# Substitutions in a minibinder for ADP-ribosylation factor 1

The target is ADP-ribosylation factor 1 from Hexamita inflata.

Target sequence: MNFCTKCKKVQEVRVLMLGLGGSGKTALLYQWKLGELITTIPTIGLNIEQVKIKNISLNIWDVGGQERMRPLWRHYLSSIHNNVLFFVINSAERDQRVIYETKNQLLNLLENQLKFHSIPILIIFNKTDLNNSLTNEEIEEEYDFKIGESELKIHSVHKIKVMRTSALNSDCLPEIMDWVQLIILKKKKF

Starting binder: MSKKARKLIEQIQDELNAIDKQLDYVINIQGYPEEQDIRLLKSLSEGAVELVEKLEEVVKNGDN

The two are predicted to dock like this:
């Protein structure tokens, strides 16, 4: 391959994208891919998409989040080397049973299914454009996560970032890419 | 057909659909299999086989 002084090496990043049904996960993926809001249907199985900005290509495995689809999660968590996990949460969800289930699924991921290796995790509180969405303070109270720019650690060696997104706010992707780039550079040093 | 059998059939269908989508990605998008793609396909295939074995037991025992 001929080296071009103006060309930068493209970094391929494998992303596993999880979250319960109703989180808006697939709509967010296609907003990133297509640049516009689309109507989605519940994901049966898997969507695989590439999202490219600058020198980073995110290869995103969007695995269905309905209760029926969750048995598939183990295959993707145990069988491929994900560079980063995106976990999408509906920030407009106020039903305590759904919140509890979301927390249980996330804890199961951290404590049981991701035992083998430290993996960076981006927790995305989606649907912040809705009138009843949780505030940052409510997210901290309900989920024990602090919204912010810094990495957070929860009960483990995982580097965790928590952020809010909206299907109407197309600017979240550059922040995500910046964070992913930082994580990749740190992994290369070790 | 019992509820257990129907649920197992749905789970088998889900595993097979995931295999098909992974194969489509490898063949039509990536163009070549990486070792991790093969490991994922193997994991999905083993999951489907296990579910078929469970389905056989349910049908044999006549569970509701």

All structures and outcomes here are computed rather than measured, and real binding may differ.

## Variant 1

What do Glu15His and Gln22Lys in the binder's first helix, with Ser43Gln and Gly47Phe in its second, do?

Result: They rank far worse than the starting design, and no reliable bound structure emerges. Originally, Glu15 and Ser43 hydrogen-bond to the target's His75, and Gln22 to its Trp61. Disturbing these bonds may explain the drop, but no substitution can be singled out.

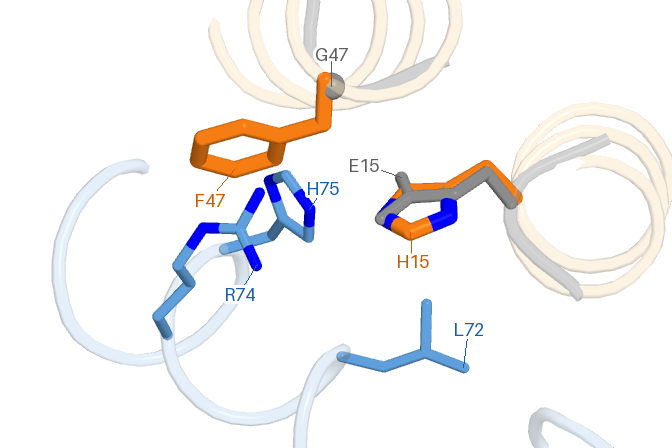
Glu15His and Gly47Phe overlaid on the earlier pose near Leu72, Arg74 and His75, with old side chains gray, new ones orange and target residues blue. The close-ups each come from a single predicted structure, whose polar contacts are dashed; the text follows the consensus of the predictions, so the two can differ.

## Variant 2

How does Glu15Asn fare alone?

Result: It is predicted to weaken binding greatly. Glu15 lies against the target's Leu72 and His75, and the shorter, uncharged asparagine may fail to preserve those contacts. The variant's placement is uncertain.

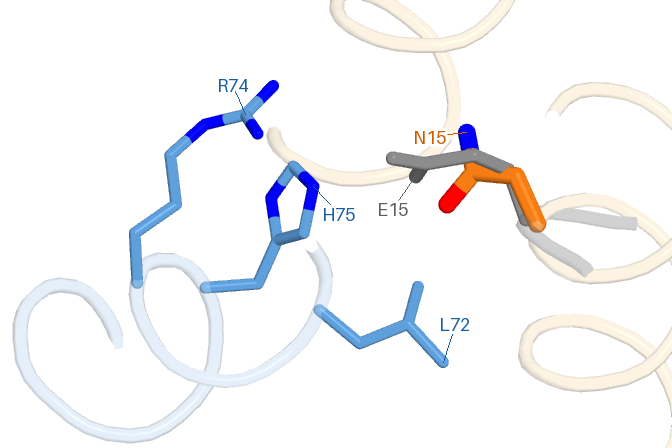
Glu15Asn overlaid on the earlier pose beside target Leu72, Arg74 and His75.

## Variant 3

What follows from Glu10Arg in the first helix?

Result: The calculation disfavors it and finds no dependable pose. Glu10 only grazes the target's Arg68, but reversing its charge could create repulsion there.

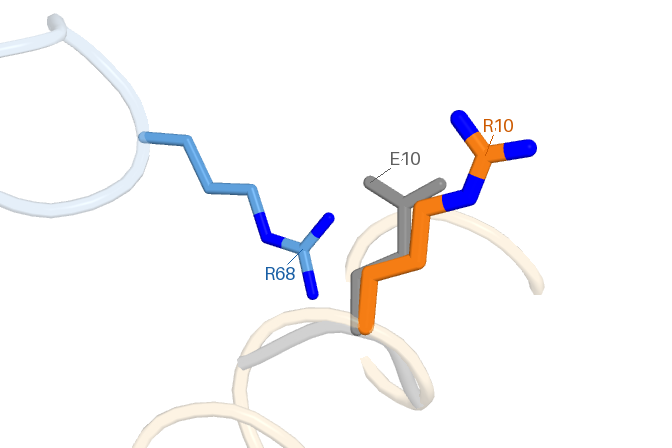
Glu10Arg overlaid on the earlier pose near target Arg68.

## Variant 4

What about Glu10Tyr with Gly47Asp?

Result: The pair ranks worse, with an unresolved binding position. Like the previous variant, it removes a negative charge near the target's Arg68. It also adds a side chain where Gly47 brushes the target's Arg74 and His75, so either substitution could be responsible.

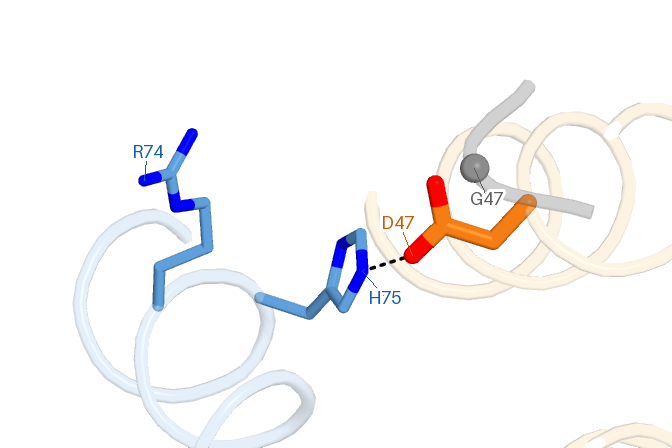
Gly47Asp near target Arg74 and His75.

## Variant 5

How do Glu15Val, Ala18Arg, Tyr25Arg and Leu44Lys perform together?

Result: They are expected to hurt badly, and no convincing complex forms. Tyr25 normally rests on the target's Ile48 and Trp61, and Leu44 on its His75. Placing charges at these packed sites is probably costly, and valine cannot make Glu15's side-chain hydrogen bond.

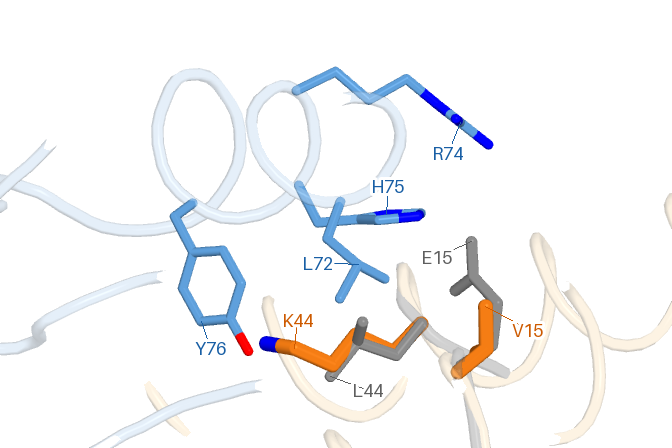
Glu15Val and Leu44Lys overlaid on the earlier pose by target Leu72, Arg74, His75 and Tyr76.

## Variant 6

What happens with Asn17Gly and Gln22Glu, both in the first helix?

Result: The variant ranks much worse and cannot be placed reliably. Asn17 has no lasting target contact, but glycine may loosen the helix. Glutamate also puts a charge where Gln22 hydrogen-bonds to the target's Trp61.

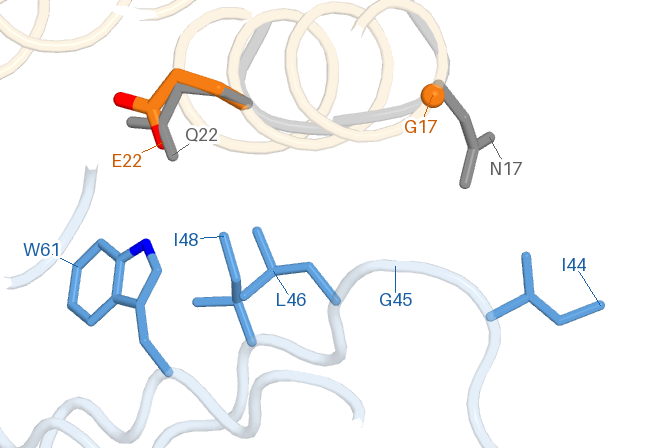
Gln22Glu and Asn17Gly overlaid on the earlier pose near target Ile44, Leu46, Ile48 and Trp61.

## Variant 7

What is the effect of Glu15Tyr with Ala18Val?

Result: The pair is predicted to strengthen binding greatly and becomes the running best. Tyr15 keeps glutamate's contacts with the target's Leu72 and His75, including the hydrogen bond, and adds another to the backbone of its Pro71. Where Ala18 merely skims the target's Tyr76, Val18 presses against Gly45, Leu72 and Tyr76. This variant cannot separate the two contributions.

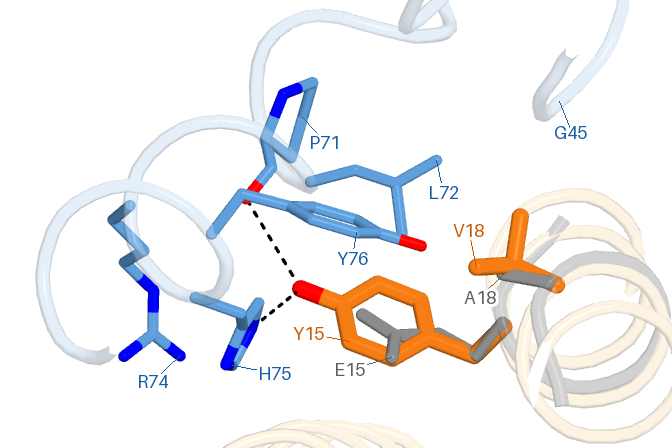
Glu15Tyr and Ala18Val with target Gly45, Pro71, Leu72, His75 and Tyr76.

## Variant 8

How does the running best respond to Asp14Gln, Lys21Phe, Tyr25Gln and Leu44Ala?

Result: The calculation strongly disfavors them and yields no trustworthy pose. Glutamine cannot keep Asp14's salt bridge to the target's Arg68. Replacing Tyr25 and Leu44 also removes nonpolar bulk from against the target's Ile48, Trp61 and His75, which plausibly adds to the loss.

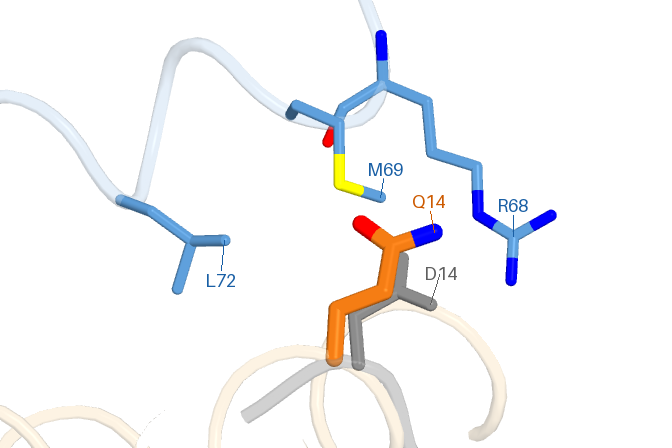
Asp14Gln overlaid on the earlier pose near target Arg68, Met69 and Leu72.

## Variant 9

What does the reversal Val18Ala do?

Result: It ranks better and becomes the running best. Valine's packing gives way to light contact with the target's Leu46, Leu72 and Tyr76, so contacts do not explain the gain, though alanine generally suits helices better. Only Glu15Tyr now differs from the start, which credits tyrosine with the earlier advance.

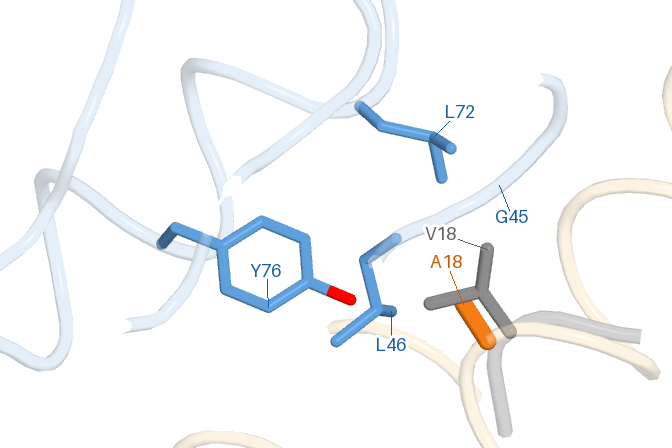
Val18Ala beside target Gly45, Leu46, Leu72 and Tyr76.

## Variant 10

How do Lys21Leu and Asp37Ser, one in each helix, fare?

Result: They are expected to hurt. Lys21 lies along the target's Leu46, which leucine scarcely reaches, and serine gives up Asp37's salt bridge to the target's Arg14. Hydrogen bonds from Gln22 and Gln30 also disappear, and new contacts at Ala18 and Gln36 apparently do not compensate.

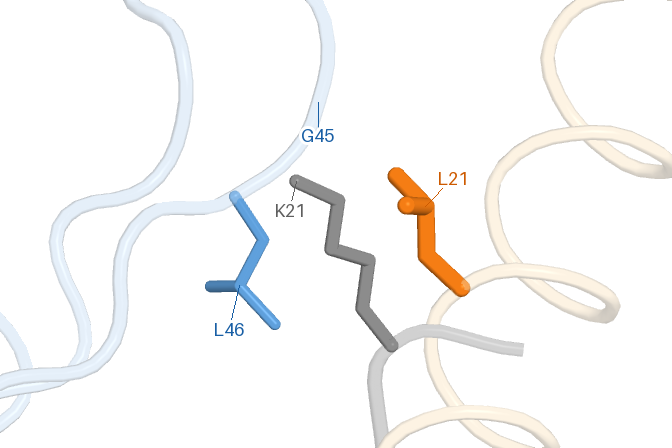
Lys21Leu near target Gly45 and Leu46.

## Variant 11

What comes of Asp37Tyr and Leu40Tyr in the second helix?

Result: Predicted binding weakens sharply. Tyr37 trades the salt bridge with the target's Arg14 for packing on its Trp61. Tyr40 keeps leucine's partners, the target's His75, Tyr76 and Ser79, adding contact with Ile80 and a hydrogen bond to Tyr76. However, Tyr15 and Gln22 each lose a hydrogen bond, suggesting that the bulky rings shift the binder.

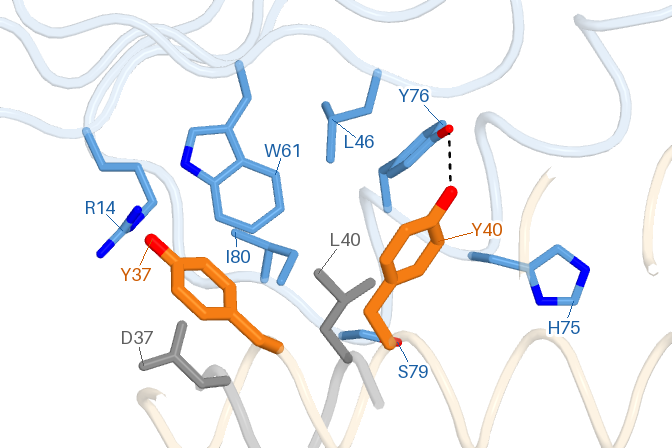
Leu40Tyr and Asp37Tyr with target Arg14, Trp61, His75, Tyr76, Ser79 and Ile80.

## Variant 12

What about Leu40Phe with Glu50Lys, further along that helix?

Result: The pair ranks far worse, without a credible docked structure. Lysine puts a positive charge where Glu50 forms a salt bridge with the target's Arg74, while phenylalanine may fit poorly in leucine's site. Either could contribute.

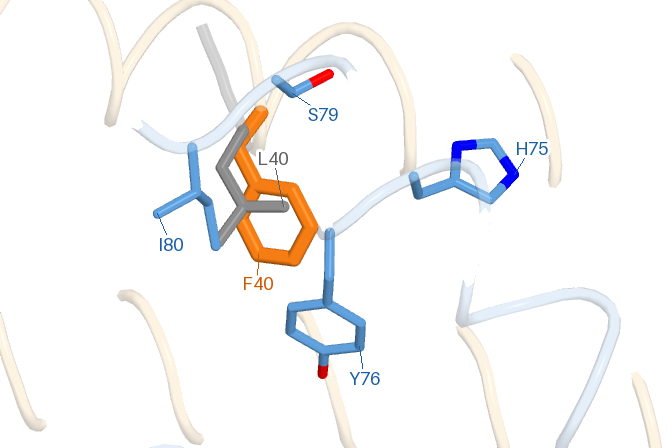
Leu40Phe near target His75, Tyr76, Ser79 and Ile80.

## Variant 13

How do Asp14Ile and Asn17Tyr in the first helix perform with Gln30His and Tyr32Arg in the loop?

Result: The calculation favors them, and all four enter the running best. Ile14 gives up the salt bridge to the target's Arg68 but packs against Arg68, Met69 and Leu72. Tyr17 covers the target's Ile44, which asparagine only brushes, and its Leu46. The binder's Gln11 also gains a hydrogen bond to the Arg68 backbone.

His30 loses glutamine's hydrogen bond to the target's Arg14, and position 32 has no stable contact before or after. The added nonpolar packing is therefore the likeliest explanation, though no substitution is isolated.

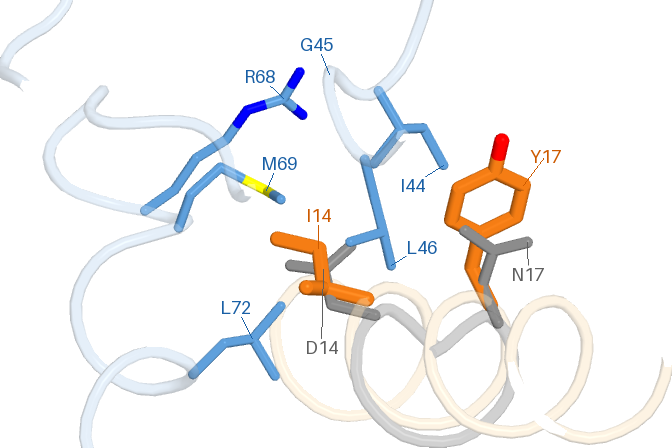
Asp14Ile and Asn17Tyr with target Ile44, Leu46, Arg68, Met69 and Leu72.

## Variant 14

What do Tyr15Val, Gln22Ser, Glu34Asp and Leu44Met do together?

Result: They are expected to hurt severely, leaving the pose in doubt. Valine cannot supply Tyr15's hydrogen bonds to the target's Pro71 and His75. The shorter Ser22 and Asp34 may also fall short of the target's Trp61 and Arg14, respectively.

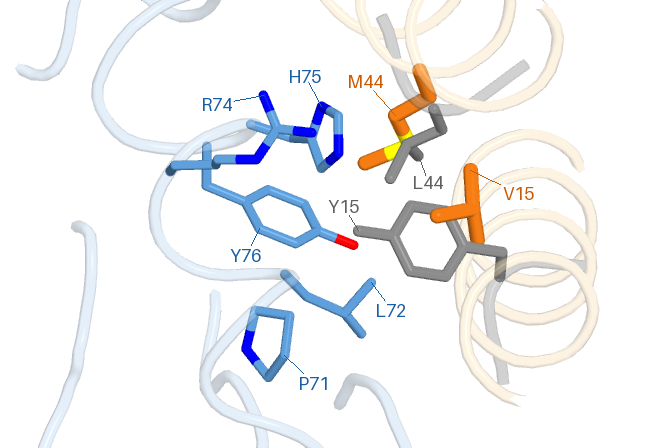
Tyr15Val and Leu44Met near target Pro71, Leu72, His75 and Tyr76.

## Variant 15

How does Val26Ile in the first helix fare?

Result: The ranking is essentially unchanged, and Val26 stays. Neither side chain makes lasting contact with the target.

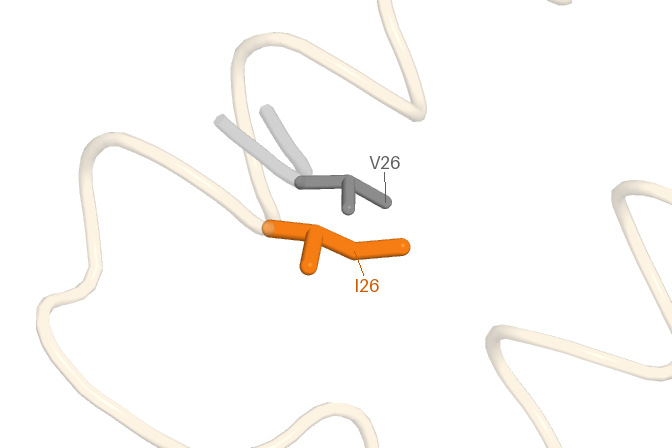
Val26Ile, with no target residue close enough to draw.

## Variant 16

What follows from Gln11Asp, Ile14Tyr, Gln36Asn and Arg39Leu?

Result: The set ranks worse. Asp11 swaps a hydrogen bond to the backbone of the target's Arg68 for a salt bridge, and Tyr14 reaches the target's Ile44 but leaves Leu72. Asn36 loses glutamine's packing on the target's Arg14 and Ile80 and its bond to the His81 backbone, while Leu39 loses a faint contact with Ser79. Tyr15's bond to the target's Pro71 also goes. These losses seem to outweigh the new contacts.

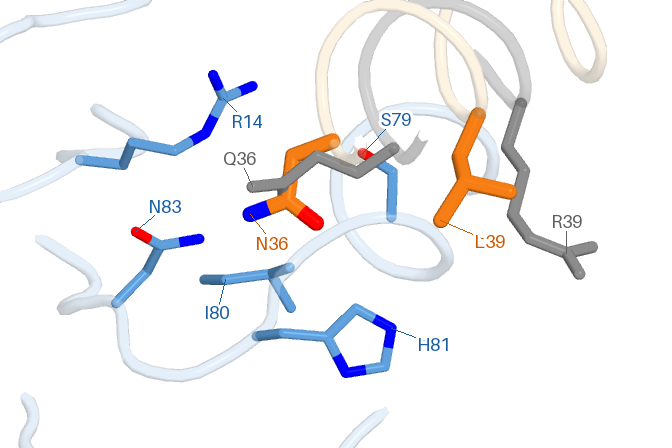
Gln36Asn and Arg39Leu near target Arg14, Ser79, Ile80 and His81.

## Variant 17

What does Leu40Phe do alone?

Result: It is predicted to weaken binding greatly. Leu40 nestles among the target's His75, Tyr76, Ser79 and Ile80, whereas phenylalanine packs against only the first two. Gln11's hydrogen bond is lost too. Together with the earlier variants at position 40, this suggests that branched leucine fits better than a flat ring.

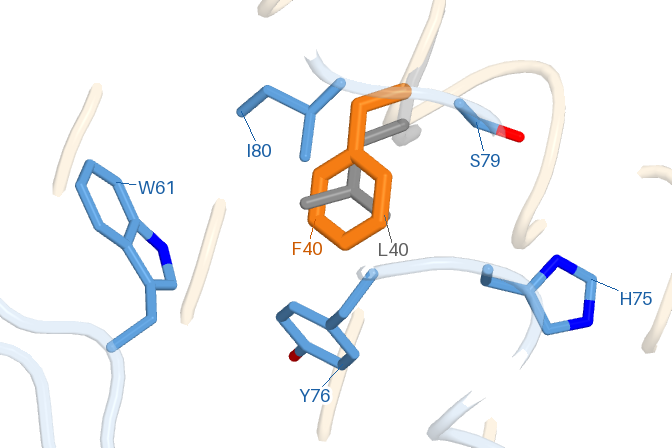
Leu40Phe with target Trp61, His75, Tyr76, Ser79 and Ile80.

## What the predictions favor

The overall best is variant 13, carrying Asp14Ile, Glu15Tyr, Asn17Tyr, Gln30His and Tyr32Arg. It ranks far better than the start, and its interface is confidently predicted.

Final binder: MSKKARKLIEQIQIYLYAIDKQLDYVINIHGRPEEQDIRLLKSLSEGAVELVEKLEEVVKNGDN

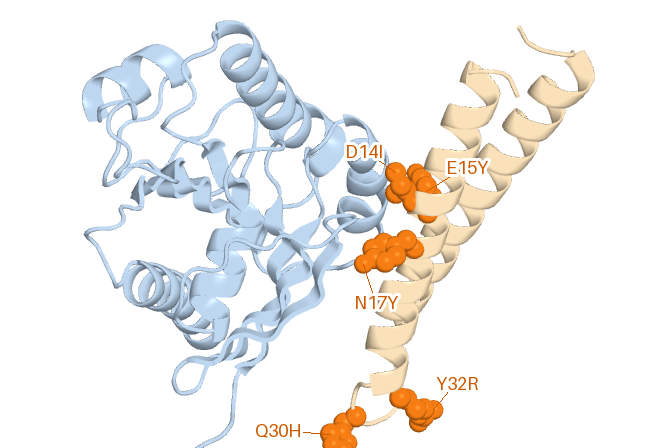
The final complex, with the target pale blue, the binder pale orange and side chains that differ from the start as orange spheres.

The clearest predicted preferences are at binder positions 15 and 40. Tyrosine at 15 combines packing and hydrogen bonding around the target's Pro71, Leu72 and His75, while leucine at 40 fits between its His75 and Ile80. Alanine is favored over valine at 18. Nonpolar packing by the binder's Ile14, Tyr17, Tyr25 and Leu44 also appears useful, though that evidence comes from combined substitutions.

The favored design keeps polar side chains that reach their target partners: Gln11 to the Arg68 backbone, Gln22 to Trp61, Gln36 to the His81 backbone, Ser43 to His75 and Ser79, and acidic Glu34 and Asp37 to Arg14.

The predictions argue against asparagine at 15, aromatic rings at 40 and arginine at 10. More tentatively, they discourage shortening the polar contacts or putting charges at positions 25 and 44.